Engineer: The target is the transcription regulator PadR C-terminal domain-containing protein from Nostocales: MVPKKIILAELENHQKAHQKKLSTYHNLEQRYFQNPQELPESGKFQYLTLLNGISYETHWLAWCNQVMELLNQRIEK

The starting antibody Fv is: VH: QITLKESGPTLVKPTQTLTLTCTVSGFSLKYYDVNWIRQPPGKALEWLGVINWFDYKLYNAAFMSRLTITKDNSKNQVVLTMNNMDPVDTATYYCARGKLYSPRSLADYWGQGTLVTVSS VL: DIQMTQSPSSLSASVGDRVTITCKASQDIFNGLAWYQQKPGKAPKLLIYDASTRFTGVPDRFSGSGYGTDFTFTISSLQPEDIATYFCQQLLYPNLTFGQGTKLEIK

A model of the two together, with the target as the first chain:
Amino acid sequence: MVPKKIILAELENHQKAHQKKLSTYHNLEQRYFQNPQELPESGKFQYLTLLNGISYETHWLAWCNQVMELLNQRIEK
Amino acid sequence: QITLKESGPTLVKPTQTLTLTCTVSGFSLKYYDVNWIRQPPGKALEWLGVINWFDYKLYNAAFMSRLTITKDNSKNQVVLTMNNMDPVDTATYYCARGKLYSPRSLADYWGQGTLVTVSS
Amino acid sequence: DIQMTQSPSSLSASVGDRVTITCKASQDIFNGLAWYQQKPGKAPKLLIYDASTRFTGVPDRFSGSGYGTDFTFTISSLQPEDIATYFCQQLLYPNLTFGQGTKLEIK
């Protein structure tokens, strides 16, 4: 069995990488895609690709937050 | 029990800066987002912005130039600052917990709201 | 910005009636839609997310359906405590737009 402390450390390492990717995608969205409905067709396809990236990173981080919240509650109490 | 409570001034003069504080309990700002939403009297809700658990901010484009959201995890507080208030900004202001939900933040629990009136 | 249009704007119904409210998005939002209830003088409460999933503690009489641009919210048997304004919200695009609301009254 892997100790909870080691699991938390691995999750935190992976979390930081995914947080950086999500921040990058959000910055791209905010800078280039504020009005995606007004983009030319190629821009609309680029936006759909960005949304897919945002969705992937968001899902991963949501799961990670749920696990870390649960494990930290048990460690602290 | 998850709670959010908005506090700050209820009357602001035109051109002044509004500062509202959202105090949360029953959850940690380390793992959840906080949204700000407002509702002008008799009108639809307007999403103003969100601050996520690692301090990234996303704002409604119509308000970006005068809106700032910050937080202090140790005080369980999220702060909305809105510059250059105008009578059209009169509204009930809400903070709401955001459950991180792909691809956006879902406002699942809301504060009671605070009415801010902007008049001379 | 995505426009979210609700129909009807207001509605009167009797206790026990089936109530249906629609929400139309100006473009495809897949299932990225939530429904809220706001009682007079109170904050909104989340009822439905992902177009059809009931939030914790929400009674079975509340349901939602739809995908893409056309969404429906249903109260299967109206209760007196269901007097409220009901709002949809899209959750796919930034500015997370709300519908204008449907005011529900009891006859």

Analyst: All structures and binding outcomes here are computed predictions rather than measurements.

Engineer: Numbering sequentially along the heavy (H:) and light (L:) chains, what does H:Lys99Glu do?

Analyst: It ranks worse than the parent sequence. This CDR-H3 lysine only grazes target Gln66, yet reversing its charge leaves no reliable pose. So slight a contact doesn't explain the loss.

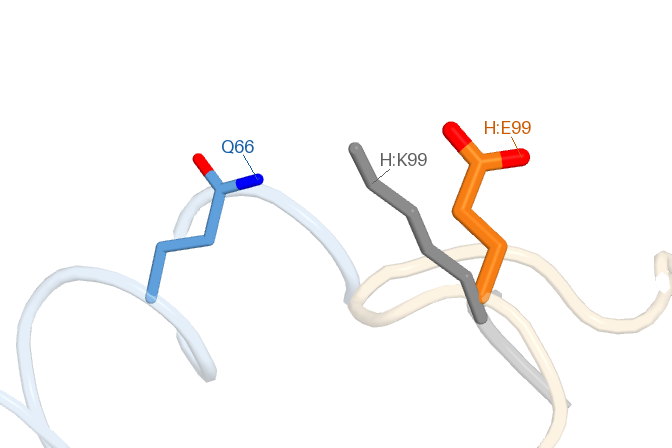
H:Lys99Glu overlaid on the parent pose, with the old side chain gray, the new one orange and target Gln66 blue. Throughout, dashed lines are the polar contacts of just the one model drawn; the text follows the consensus of the predictions, so the two can differ.

Engineer: And H:Tyr31Arg, in CDR-H1?

Analyst: It scores about level. The tyrosine lies against target Asn65, Met68 and Glu69, hydrogen-bonding to Asn72 and, through backbone, to Asn65. Arginine only brushes the target. The pose shifts, and H:Tyr32 loses target Glu69, but new contacts from H:Tyr56 and H:Tyr101 may compensate.

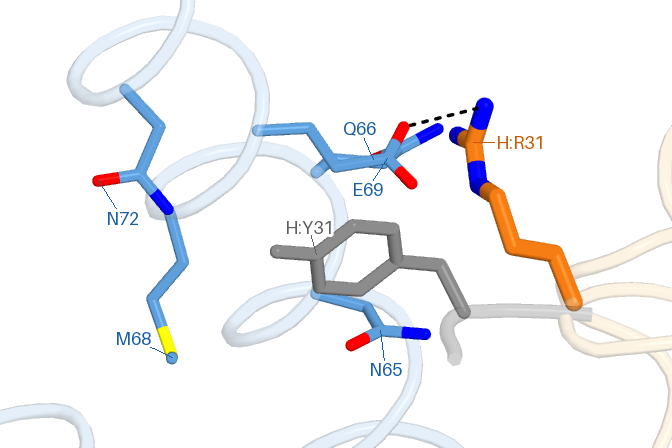
H:Tyr31Arg with target Asn65, Met68, Glu69 and Asn72.

Engineer: What about L:Tyr93Phe?

Analyst: Predicted binding is weaker. This CDR-L3 tyrosine rests against target Pro36 and Tyr47. Phenylalanine keeps the ring but gives no dependable pose, which suggests the hydroxyl matters, although no hydrogen bond to the target accounts for that.

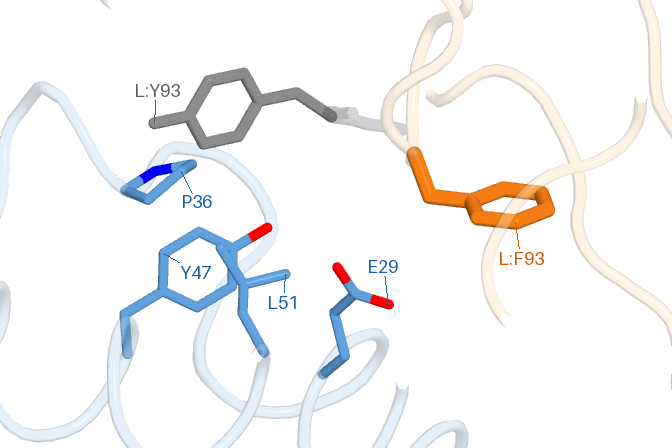
L:Tyr93Phe on the parent pose, near target Pro36 and Tyr47.

Engineer: How does H:Pro103Lys fare?

Analyst: It ranks about the same. Both residues sit against target Ser55, so lysine's aliphatic stem may stand in for the proline ring in CDR-H3.

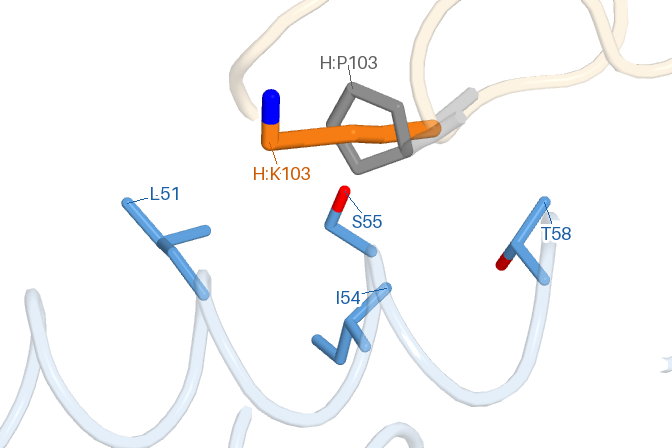
H:Pro103Lys with target Leu51, Ile54, Ser55 and Thr58.

Engineer: And next door, H:Ser102Thr?

Analyst: Predicted binding is essentially unchanged. Serine hydrogen-bonds to target Ser55 and contacts Thr58, whereas threonine simply leans on Ser55. That hydrogen bond appears dispensable.

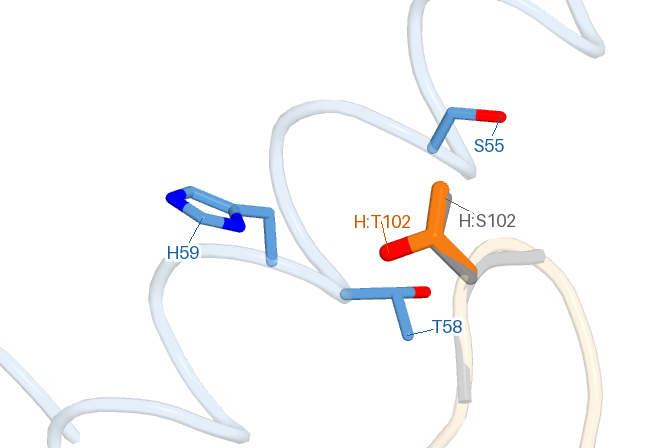
H:Ser102Thr with target Ser55, Thr58 and His59.

Engineer: What happens with H:Arg104Tyr?

Analyst: It scores below the parent sequence. The CDR-H3 arginine forms a salt bridge with target Glu29. Neutral tyrosine cannot replace that charge pairing, which probably explains why the variant has no convincing pose.

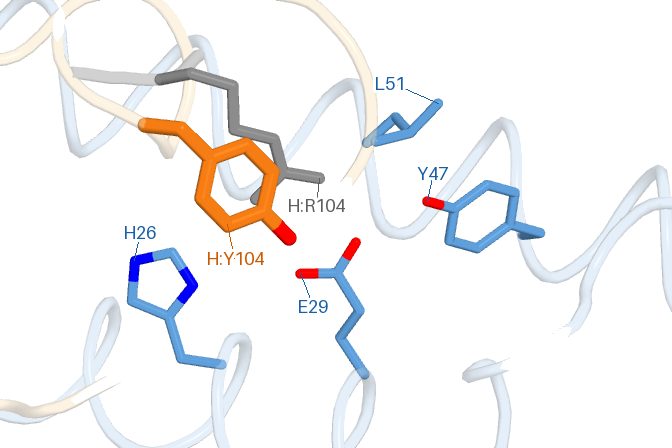
H:Arg104Tyr on the parent pose, near target His26, Glu29 and Tyr47.

Engineer: Back at heavy position 99, how about H:Lys99Asp?

Analyst: This variant ranks worse. Lysine's glancing contact with target Gln66 again gives way to an uncertain pose. Both acids do poorly, so negative charge, or losing the lysine, may disturb the loop or its approach to the target.

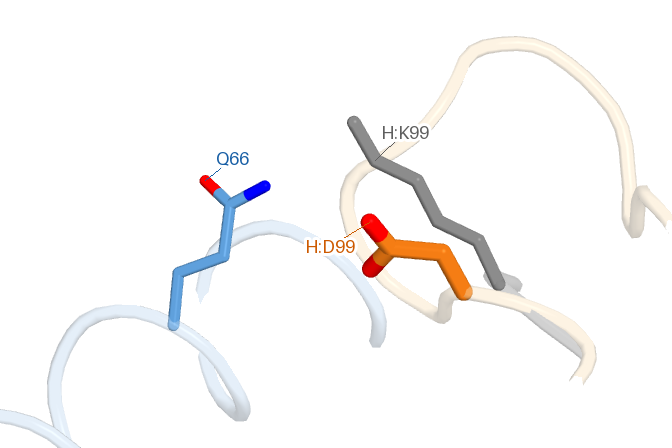
H:Lys99Asp on the parent pose, near target Gln66.

Engineer: And L:Tyr93Asp?

Analyst: Binding is predicted to be weaker. A short, charged side chain replaces the ring against target Pro36 and Tyr47, and no trustworthy pose emerges. Together with phenylalanine, this suggests a preference for tyrosine itself.

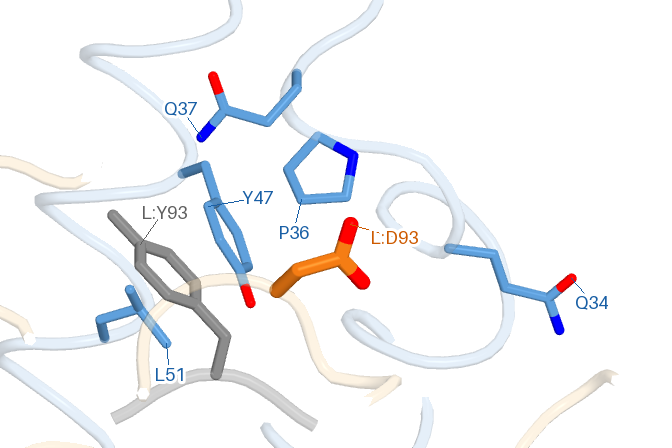
L:Tyr93Asp with target Pro36, Gln37 and Tyr47.

Engineer: What does H:Trp53Tyr + H:Leu100Pro give?

Analyst: The pair roughly ties with the parent sequence. In CDR-H2, tryptophan covers target Leu61 and Asn65, while the smaller tyrosine only skims Gln19 and Leu61. In CDR-H3, leucine meets target Thr58, Leu61 and Ala62, while proline holds no lasting contact. H:Tyr31 also loses contacts, and H:Tyr101 gains one with target Ala62. The contacts don't fully explain the tie.

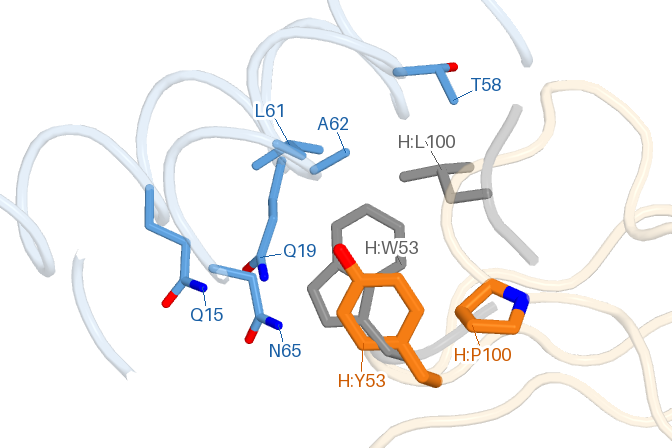
H:Trp53Tyr + H:Leu100Pro with target Gln19, Thr58, Leu61, Ala62 and Asn65.

Engineer: How about H:Tyr59Leu?

Analyst: The ranking hardly moves. Neither residue at this CDR-H2 position consistently reaches the target, so there is presumably little to gain or lose.

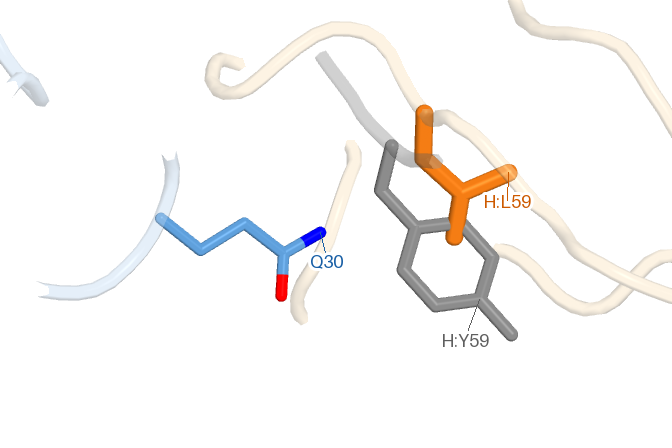
H:Tyr59Leu with target Gln30.

Engineer: And H:Leu100Glu?

Analyst: It scores below the parent sequence. Leucine's patch of target Thr58, Leu61 and Ala62 is largely nonpolar, and with glutamate the antibody cannot be placed reliably. Burying a carboxylate there is probably costly.

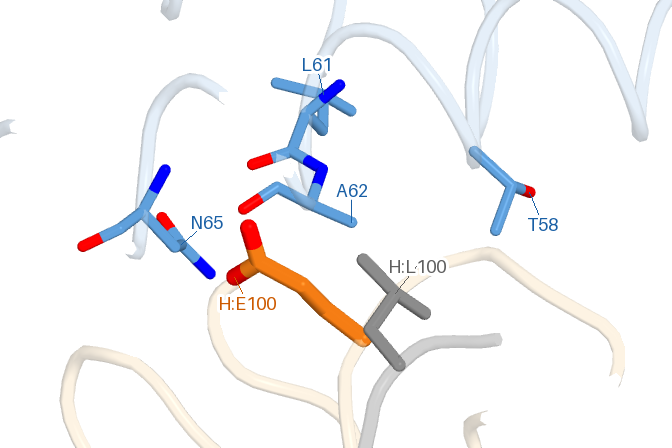
H:Leu100Glu on the parent pose, near target Thr58, Leu61 and Ala62.

Engineer: What about H:Leu100Pro alone?

Analyst: Predicted binding stays about the same. Proline just grazes target Ala62, and H:Tyr32 loses its hydrogen bond and packing with target Glu69. This position seems to tolerate reduced packing better than an acid. No mutation so far is carried forward.

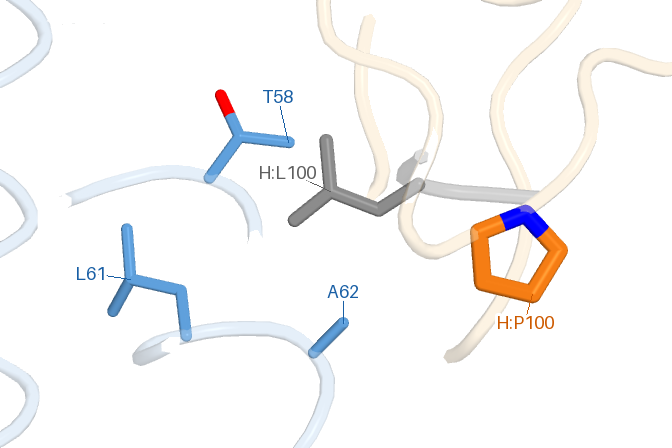
H:Leu100Pro with target Thr58, Leu61 and Ala62.

Engineer: How does H:Trp53Arg fare?

Analyst: It ranks better and becomes the parent sequence. Arginine gives up tryptophan's packing against target Leu61 and Asn65 and makes no stable contact itself. The pose shifts: H:Phe54 reaches target Leu61, H:Tyr31 hydrogen-bonds to target Glu69, and H:Lys57 gains a backbone hydrogen bond with target Gln30. Meanwhile H:Tyr31 loses its bonds to target Asn65 and Asn72 and its contact with Met68. The benefit may come indirectly from this rearrangement.

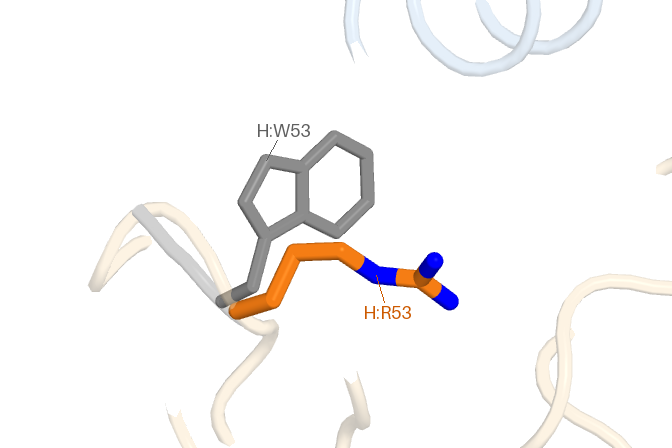
H:Trp53Arg, with the old binder overlaid on the new pose and no target residue near enough to draw.

Engineer: From there, what does H:Asn52Leu + H:Arg53Phe do?

Analyst: Predicted binding is stronger, and both mutations enter the parent sequence. Phenylalanine nestles against target Gln15, Gln19, Leu61 and Asn65, while heavy position 52 only brushes target His26 before and after. The pose shifts again, dropping the contacts gained with arginine and restoring those of H:Tyr31 with target Asn65, Met68 and Asn72. A compact nonpolar ring plausibly suits this helical surface, but neither mutation is isolated, so the credit belongs to the pair.

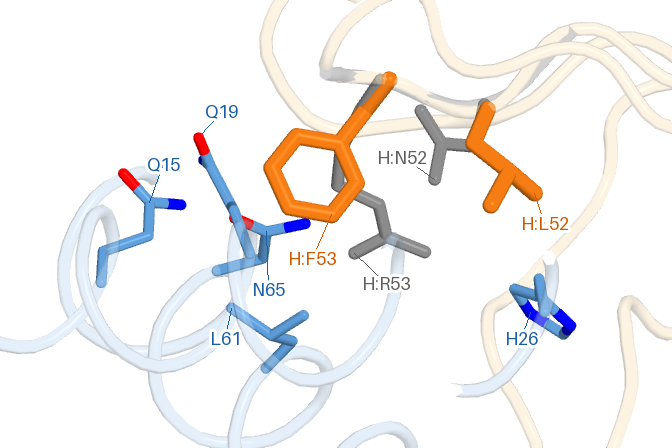
H:Asn52Leu + H:Arg53Phe, with the old binder on the new pose, near target Gln15, Gln19, His26, Leu61 and Asn65.

Engineer: And H:Leu100Glu in this background?

Analyst: It ranks far worse, so leucine stays. Its packing against target Thr58, Leu61 and Ala62 again gives way to an unreliable pose, reinforcing the inference that this patch disfavors an acid.

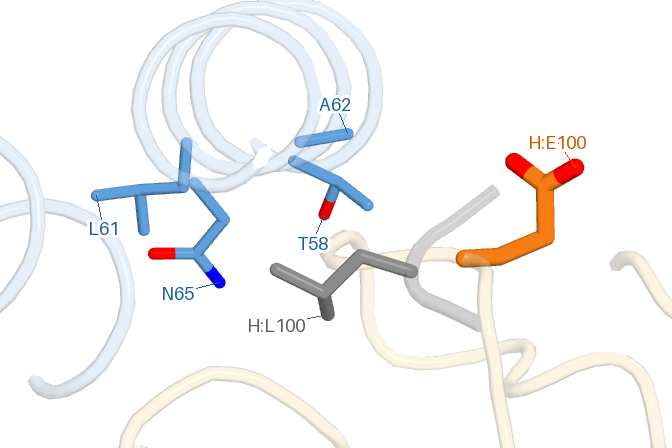
H:Leu100Glu on the current parent pose, near target Thr58, Leu61 and Ala62.

Engineer: What about H:Tyr101Gly?

Analyst: It scores above the parent sequence and is kept. The CDR-H3 tyrosine only skims target Thr58, and glycine lightly touches Thr58, His59 and Ala62. H:Leu100 loses target Thr58 and Leu61, and H:Met64 loses target Gln30, so the contacts don't explain the gain. Perhaps less bulk or a freer backbone lets the loop settle.

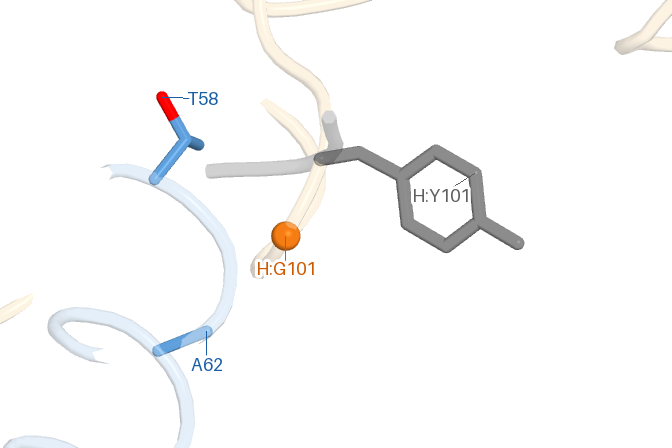
H:Tyr101Gly with target Thr58 and Ala62.

Engineer: Which variant ranks best overall?

Analyst: The one carrying H:Asn52Leu + H:Trp53Phe + H:Tyr101Gly, which ranks far better than the start and has a confidently predicted interface. Its sequence is: VH: QITLKESGPTLVKPTQTLTLTCTVSGFSLKYYDVNWIRQPPGKALEWLGVILFFDYKLYNAAFMSRLTITKDNSKNQVVLTMNNMDPVDTATYYCARGKLGSPRSLADYWGQGTLVTVSS VL: DIQMTQSPSSLSASVGDRVTITCKASQDIFNGLAWYQQKPGKAPKLLIYDASTRFTGVPDRFSGSGYGTDFTFTISSLQPEDIATYFCQQLLYPNLTFGQGTKLEIK

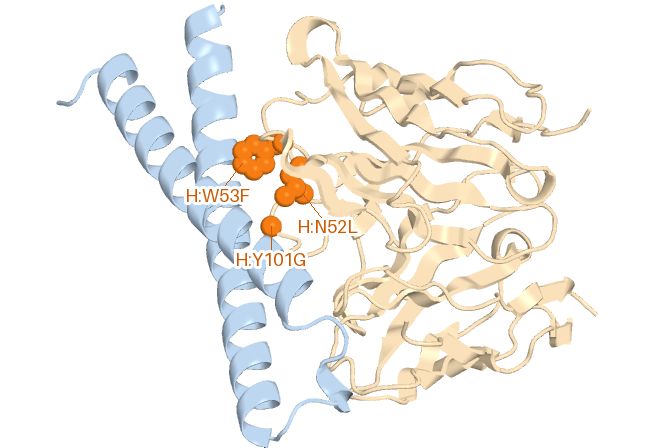
The final complex, with the target pale blue, the binder pale orange and the changes H:Asn52Leu + H:Trp53Phe + H:Tyr101Gly as orange spheres.

Engineer: What does this target want from a binder?

Analyst: The predictions favor aromatic side chains spread across its helices. H:Tyr31 and H:Tyr32 cover the target face from Asn65 to Asn72. H:Phe53, paired with H:Leu52, bridges target Gln15 and Gln19 to Leu61 and Asn65. H:Phe54 meets target Gln19 and Leu22, while H:Tyr56 rests on target Ser23 and His26 and hydrogen-bonds to Asn27.

In CDR-H3, they favor a nonpolar residue at 100 beside target Ala62, glycine over tyrosine at 101, and the positive charge of H:Arg104 against target Glu29. On the light chain, L:Tyr93 holds target Pro36 and Tyr47, with L:Phe30 and L:Leu92 adding nonpolar contacts to target Leu48 and Leu51.

The substitutions at heavy positions 59, 102 and 103 make little difference. For stronger predicted binding, avoid acids at heavy positions 99 and 100, tyrosine in place of H:Arg104, and phenylalanine or aspartate in place of L:Tyr93.